Scientist: The target is small ribosomal subunit protein uS15c, from Mesangiospermae.

Target sequence: MVKNSFISIISQEQEEKEENKGSVEFQVFSFTNKIRRLTSHLGLHKKDFSSQRGLRIILGKRQRLLAYLSKKNRVRYKKLIGQLDIREPKTR

Starting minibinder: SSDDDDREILRLEFATGEQALEILLSTYERIKADDEGGSYSDAEKRRIFDEADRDFDRLERDYERALQ

Predicted starting complex, target first:
């Protein structure tokens, strides 16, 4: 079994079950996990400007995904941010 | 339809985020390898960070171009 075929099958199953939900929630989950691991591991602090910039880019992309979900389905949005312990933006 | 536009935007956001993560991981592994090597100068660390900054510049420009 080729690894690429296995990855493709997994992605297809997620897409078929809940087309938009699986894509968006999975992407946010993936970013959140990697952001938290990198932040903990880098420990390179404030002197590492490039790491701060990279994290900002990824956080910005996650925010845009969350904004999309918030507009499309507020119930799923609230569930996702609760599951991942993500704070809501300043908007009220 | 706005659904097709949404799908394209989501794909772009995910791909861009993945590339940003790859730049971070590559930079981290290079810094970690230098630490295991025992010593490296401030100039060498700066070179690694400058390379990452150039990669991020290209990534952000590609992202903005794709939005146009």
């Amino acid at each position: 079994m080729v690894k690429n075929s296995f990855i493709s099958i997994i992605s297809q199953e997620q897409e078929e079950k809940e087309e938009n939900k699986g894509s968006v929630e999975f992407q946010v989950f993936s970013f959140t996990n990697k952001i938290r691991r990198l932040t903990s591991h880098l420990g390179l602090h404030k002197k590492d400007f490039s790491s701060q910039r990279g994290l900002r880019i990824i956080l910005g992309k996650r925010q845009r995904l969350l904004a999309y979900l918030s507009k499309k389905n507020r119930v799923r949005y609230k569930k996702l941010i609760g599951q991942l312990d993500i704070r809501e933006p300043k908007t009220r | 339809s706005s659904d097709d536009d949404d799908r394209e935007i989501l794909r772009l956001e995910f791909a861009t985020g993945e590339q940003a993560l790859e730049i971070l991981l590559s930079t981290y592994e290079r810094i970690k390898a230098d630490d295991e090597g025992g010593s490296y100068s401030d100039a060498e660390k700066r070179r690694i960070f400058d390379e990452a900054d150039r990669d991020f510049d290209r990534l952000e420009r590609d992202y903005e171009r794709a939005l146009q």

All structures and binding effects here are computed, not measured. The first variant is E60D. Binder Glu60, in helix 2, forms a salt bridge with target Arg53 and rests against Ile57. What does shortening it do?

Colleague: The predicted effect is neutral, so the starting design remains our template. Asp60 keeps the salt bridge but loses Ile57, while binder Thr16 gains a hydrogen bond to target Lys61. Charge may matter more here than reach.

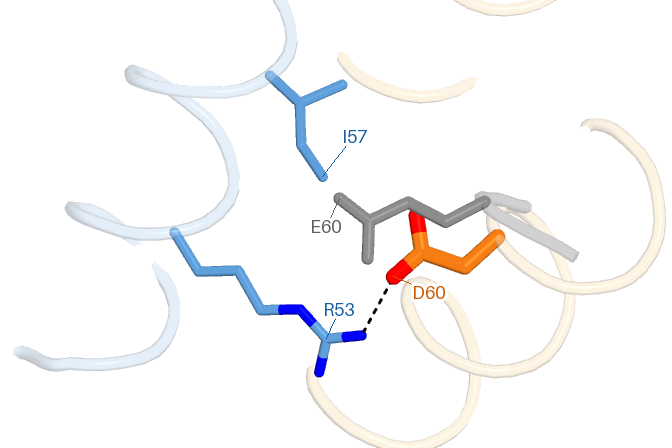
E60D beside target Arg53 and Ile57, with the old side chain gray, the new one orange and target residues blue. Here and below, any dashes link polar atoms that lie close in one sampled model; the discussion ignores those that don't recur across predictions.

Scientist: In helix 1, binder Thr16 lies against target Lys61. What about T16W?

Colleague: The modelled interaction gets weaker. The variant has no reliable pose, so its contacts are unknown, but an indole may be too bulky for the space threonine occupies.

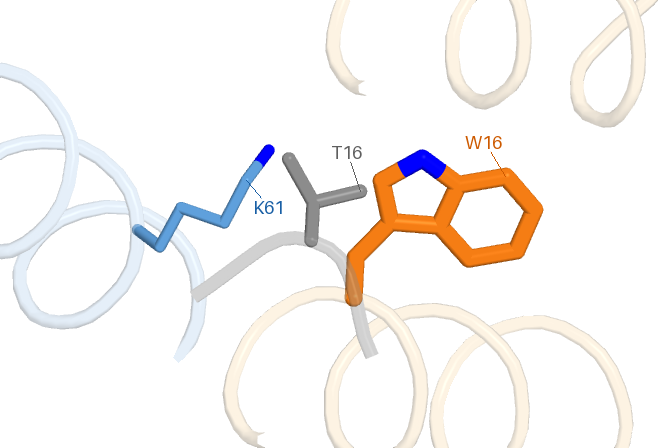
T16W next to target Lys61.

Scientist: Nearby, binder Glu13 makes salt bridges with target Lys61 and Arg64 and also leans on that arginine. How does E13Y fare?

Colleague: Its predicted effect is negative, and the placement is uncertain. Tyrosine is uncharged, so it probably gives up the attraction to these basic residues.

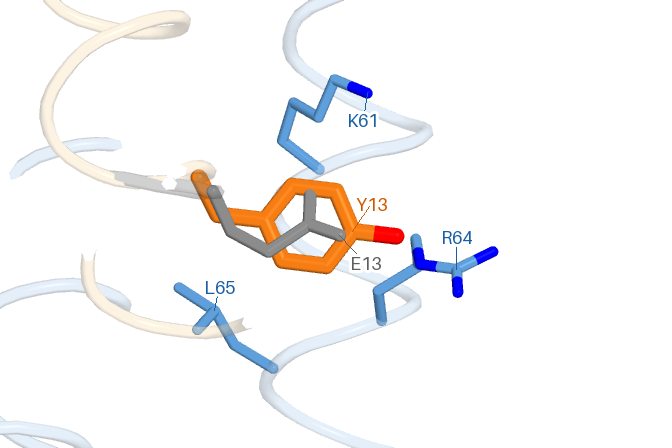
E13Y overlaid on the template's pose, near target Lys61, Arg64 and Leu65.

Scientist: And E13K, replacing the same salt-bridging glutamate with lysine?

Colleague: Again the modelled interaction is weaker. No dependable contacts emerge, but a positive side chain would be expected to repel target Lys61 and Arg64.

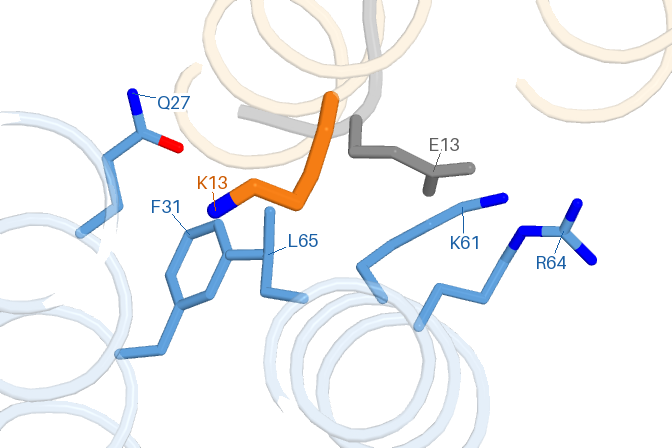
E13K overlaid on the template's pose, with target residues including Lys61, Arg64 and Leu65.

Scientist: One helical turn earlier, binder Leu10 sits against target Tyr68. What happens with L10A?

Colleague: The predicted effect is positive, and Ala10 enters the template. Alanine still touches Tyr68, so the contacts don't explain the gain. Its small size may let the helix settle more comfortably against the ring, and its high helix propensity could help.

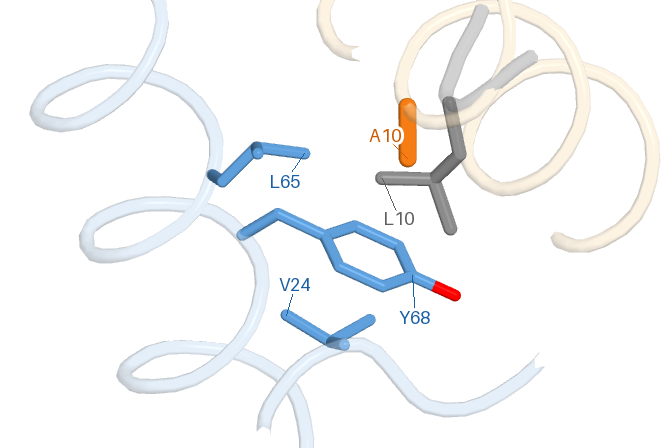
L10A with target Val24, Leu65 and Tyr68.

Scientist: R11P+L24I changes helix 1 twice. Binder Arg11 has no consistent target contact, while Leu24 nestles against target Leu38, Ser51 and Gly54. What is the result?

Colleague: The modelled interaction is weaker than the new template's, with no trustworthy pose. Proline lacks the backbone NH that a helix needs, and isoleucine branches close to the backbone, which could spoil the fit. Either swap or both may be responsible.

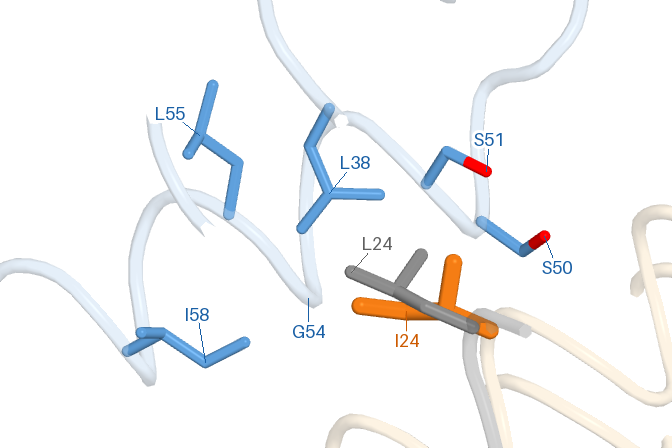
L24I among target residues including Leu38, Ser51 and Gly54.

Scientist: Back at binder Glu60, which meets target Arg53 and Ile57, what does E60Y do?

Colleague: The predicted effect is strongly negative, and the tyrosine can't be placed reliably. Since aspartate is tolerated here, the likely cost is losing the charge that pairs with Arg53, perhaps compounded by the ring's bulk.

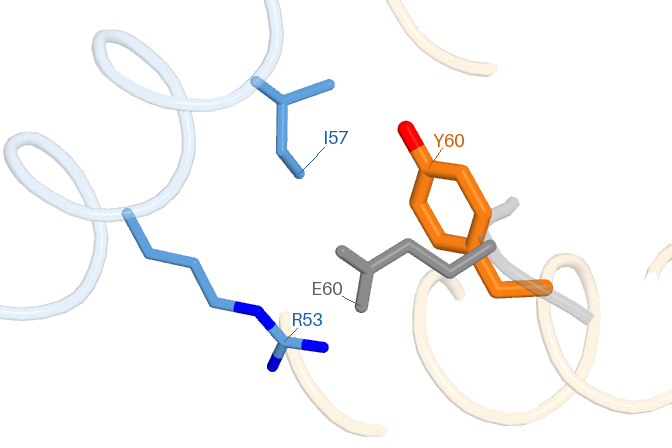
E60Y overlaid on the template's pose, beside target Arg53 and Ile57.

Scientist: Binder Phe14 contacts target Gln27 and Phe31, and binder Asp57 has a salt bridge to target Arg53. How about F14H+D57E?

Colleague: The modelled interaction gets much weaker, leaving the binding geometry unclear. Histidine is smaller and more polar than phenylalanine and may cover target Phe31 poorly. The other swap preserves charge but changes reach, and this variant alone can't separate them.

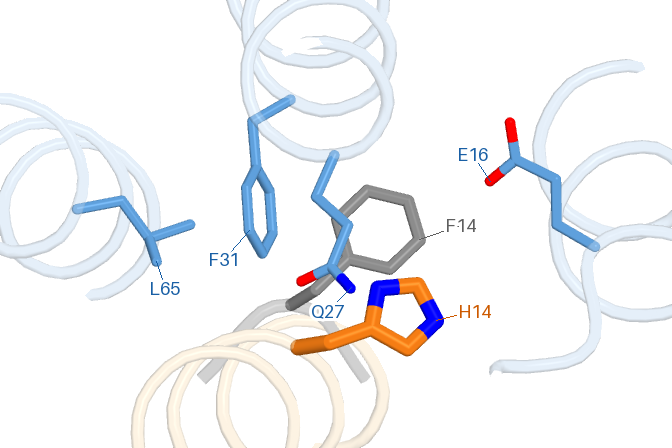
F14H with target Glu16, Gln27, Phe31 and Leu65.

Scientist: Toward the end of helix 2, binder Tyr63 lies along target Lys61 and hydrogen-bonds to it and to Arg64. What comes of Y63R?

Colleague: That has a negative predicted effect. There is no firm pose to inspect, but the swap removes an aromatic surface and probably brings positive charge into an already basic patch.

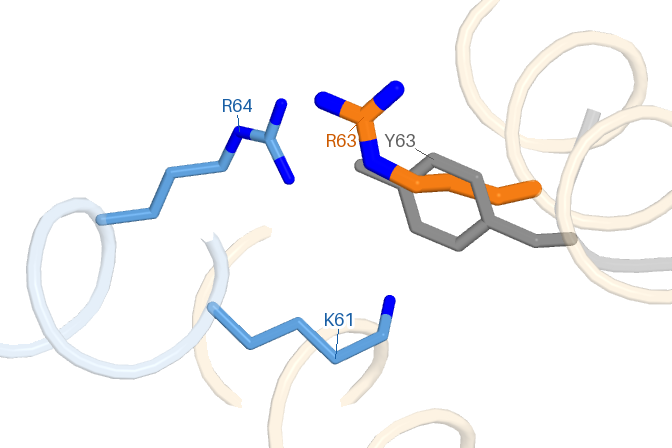
Y63R near target Lys61 and Arg64.

Scientist: On the same helix, binder Phe56 covers target Arg53, Gly54 and Ile57. And F56S?

Colleague: The modelled interaction becomes far weaker, and the new contacts are uncertain. Glycine leaves an opening on the target helix that a broad ring can cover. Serine is probably too small and polar for that job.

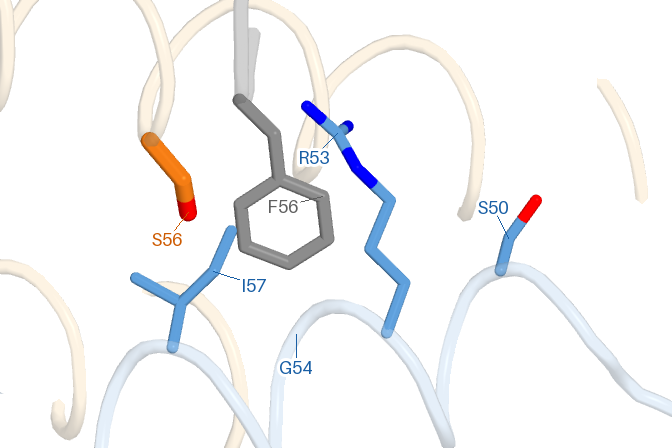
F56S facing target Ser50, Arg53, Gly54 and Ile57.

Scientist: In this template, binder Glu13 touches target Lys61, Arg64 and Leu65, with salt bridges to the basic pair. What does E13M give?

Colleague: A large negative predicted effect, without a credible pose. Methionine offers a flexible, nonpolar chain, so the result suggests that packing alone can't replace the carboxylate.

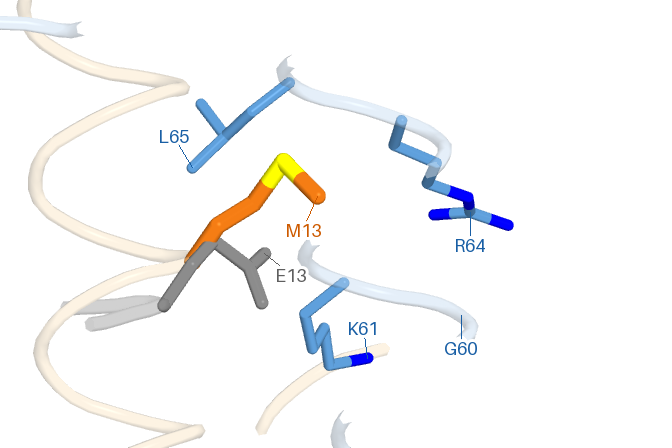
E13M with target Gly60, Lys61, Arg64 and Leu65.

Scientist: How does E13R do in place of that glutamate?

Colleague: Here too the modelled interaction is much weaker and the placement unresolved. Arginine, like lysine, would face the target's own positive charges. Together with tyrosine and methionine, it points to a need for an acid.

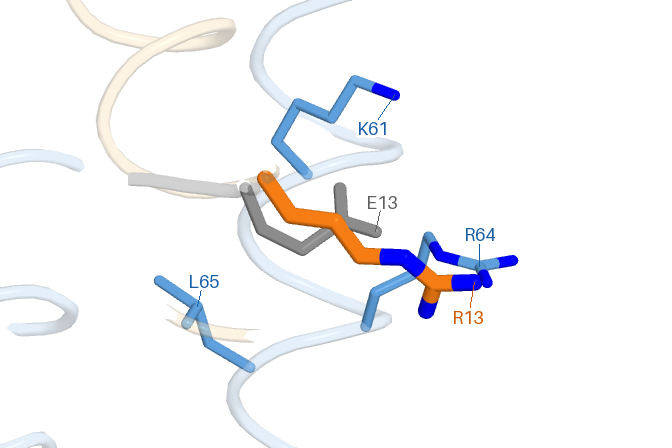
E13R overlaid on the template's pose, by target Lys61, Arg64 and Leu65.

Scientist: Binder Glu18, in helix 1, forms a salt bridge with target Lys34 in the template. What about E18G?

Colleague: The predicted effect is sharply negative, and no pose is convincing. Glycine removes the side chain and makes the backbone more flexible, so lost contact and a less stable helix could both contribute.

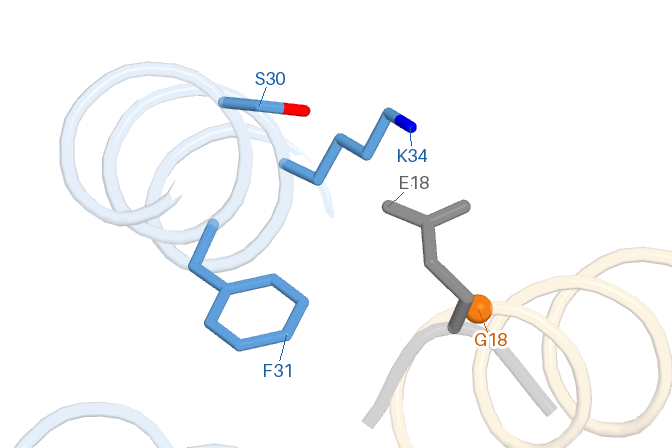
E18G overlaid on the template's pose, near target Ser30, Phe31 and Lys34.

Scientist: Binder Asp3 only grazes target Lys72, while binder Asp57 pairs with target Arg53. How does D3R+D57E turn out?

Colleague: The modelled interaction gets weaker. Arg3 finds no lasting partner. Glu57 keeps the salt bridge and also presses against Arg53, but binder Asp53 loses its backbone hydrogen bond with that arginine. The longer acid may disturb this cluster, or Arg3 may suit the basic target poorly. Neither swap is isolated.

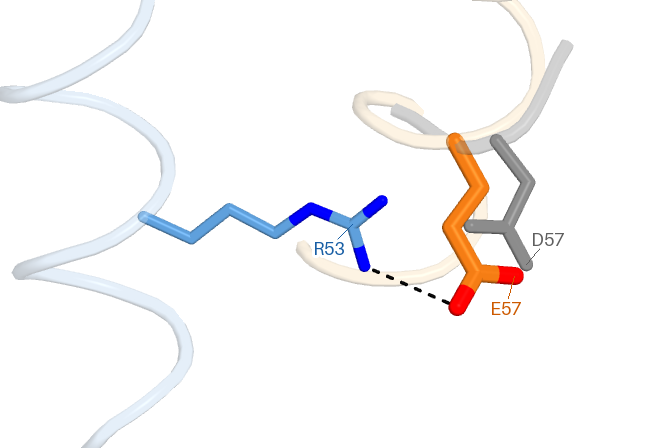
D57E beside target Arg53.

Scientist: L24Q puts an amide where binder Leu24 meets target Leu38, Ser51 and Gly54. What follows?

Colleague: The modelled interaction is about unchanged, and the template keeps leucine. Gln24 touches the same residues and adds hydrogen bonds to the backbone of Ser51 and Gly54. However, binder Ala20 loses contact with target Ile58, and binder Phe49 loses a backbone hydrogen bond with target Ser50. The gains and losses plausibly cancel.

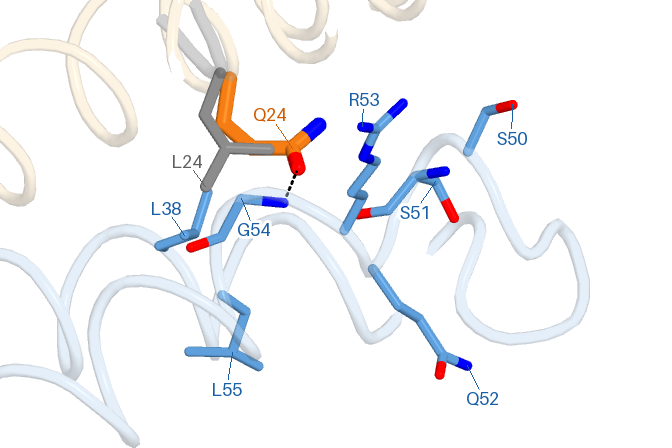
L24Q among target residues including Leu38, Ser51 and Gly54.

Scientist: In helix 2, binder Ala52 just brushes target Ser50. What does A52Q do?

Colleague: The modelled interaction gets much stronger, so Gln52 joins Ala10 in the template. The glutamine hydrogen-bonds to target Ser50 and Ser51, and binder Asp53 now also rests against Ser50. The longer side chain seems to reach polar partners that alanine's methyl group cannot engage.

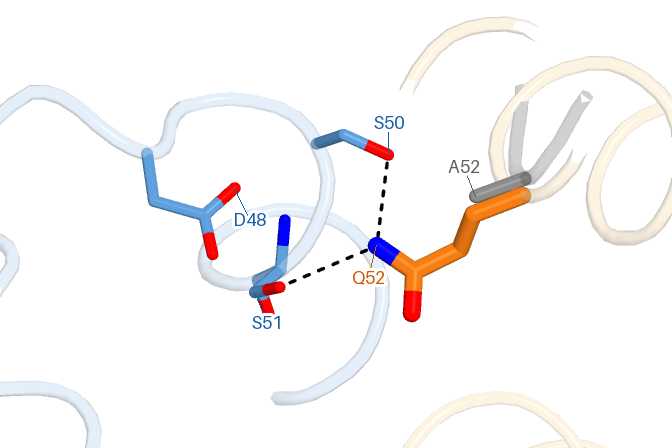
A52Q with target Asp48, Ser50 and Ser51.

Scientist: Binder Glu13 now has a salt bridge to target Lys61 and touches Arg64 and Leu65. Binder Phe14 lies against target Gln27, Phe31 and Leu65. What about E13D+F14Y?

Colleague: The predicted effect is positive, and both swaps are carried forward. Asp13 touches target Lys61, Arg64 and Leu65, with its salt bridge going to Arg64. Tyr14 keeps the phenylalanine's contacts, and binder Tyr63 gains a hydrogen bond to target Arg64. A shorter acid may fit this patch better, though the pair alone doesn't show which swap helps.

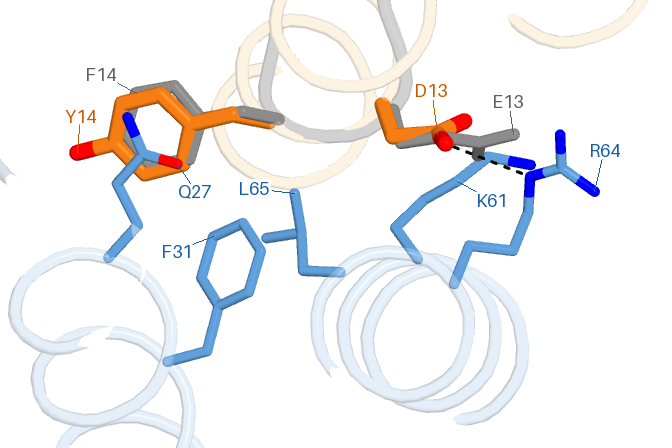
E13D+F14Y with target Gln27, Phe31, Lys61, Arg64 and Leu65.

Scientist: Binder Phe49, in helix 2, contacts target Asp48 in a loop and Ser50 just beyond it, with a backbone hydrogen bond to the serine. How does F49Y compare?

Colleague: Its predicted effect is roughly neutral, so Phe49 stays. Tyr49 touches both residues and hydrogen-bonds to Asp48, but the backbone bond with Ser50 is gone. That looks like an even trade.

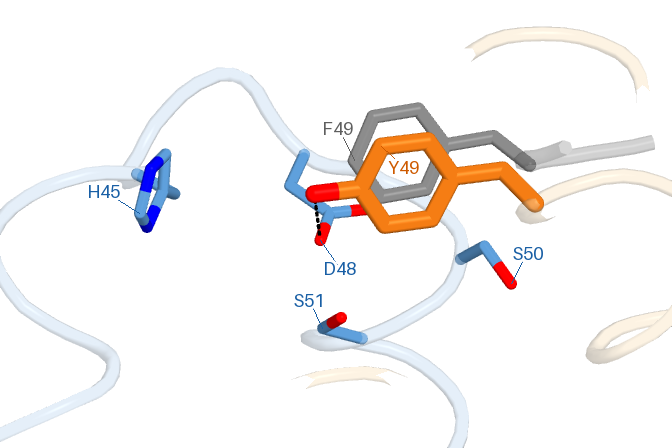
F49Y near target His45, Asp48, Ser50 and Ser51.

Scientist: Y14F removes the hydroxyl from binder Tyr14, which rests on target Gln27, Phe31 and Leu65. What changes?

Colleague: The modelled interaction holds about steady, and the template retains Tyr14. Phenylalanine makes the same contacts, so the hydroxyl appears dispensable. Because Asp13 is still present, this also suggests that E13D supplies most of the earlier pair's gain.

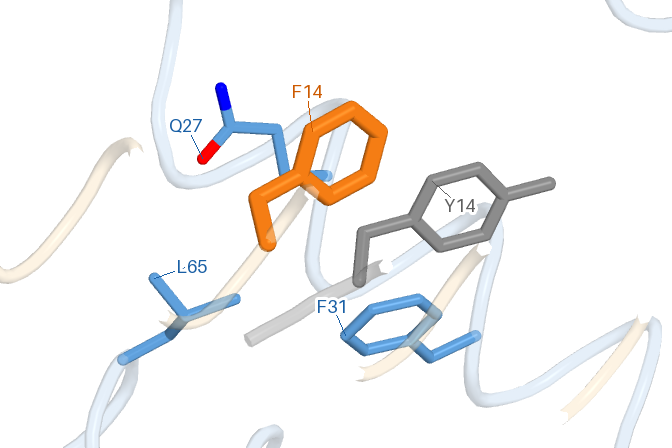
Y14F against target Gln27, Phe31 and Leu65.

Scientist: Which design ranks highest overall?

Colleague: The one carrying L10A+E13D+F14Y+A52Q. Its modelled interaction is far stronger than the starting design's, and its interface is predicted with confidence.

Final sequence: SSDDDDREIARLDYATGEQALEILLSTYERIKADDEGGSYSDAEKRRIFDEQDRDFDRLERDYERALQ

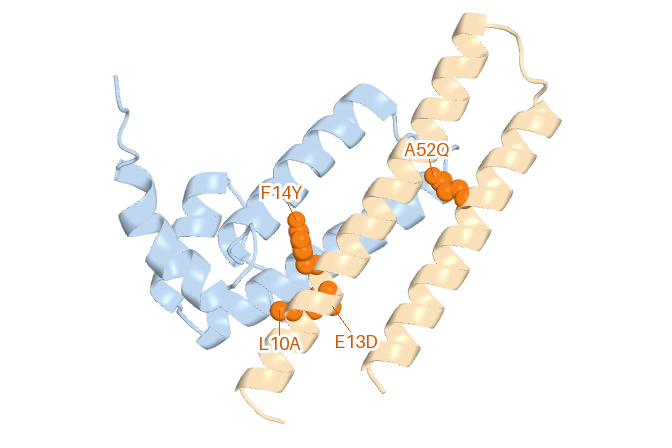
The whole final complex, with the target pale blue, the binder pale orange and the side chains changed by L10A+E13D+F14Y+A52Q as orange spheres.

Scientist: So what does this target want from a binder?

Colleague: The predictions favor acids facing its basic residues. Binder position 13 needs one near target Lys61 and Arg64, apparently aspartate by preference, with binder Tyr63 alongside. Binder Asp53, Asp57 and Glu60 surround target Arg53, and either acid serves at 60. Binder Glu18 is also worth keeping, although in the final design it rests on target Phe31 instead of pairing with Lys34.

For packing, they favor binder Phe56 over target Gly54 and Ile57, and phenylalanine or tyrosine at binder positions 14 and 49. Alanine is preferred to leucine at 10, against target Tyr68, while 24 accepts leucine or glutamine. The largest predicted gain comes from glutamine at binder position 52, whose hydrogen bond to target Ser50 persists in the final design.

In the binder, the predictions argue against neutral or positive residues at 13, tryptophan at 16, glycine at 18, serine at 56, tyrosine at 60 and arginine at 63. Proline at 11 and histidine at 14 are chemically suspect too, but the evidence against them comes only from paired swaps.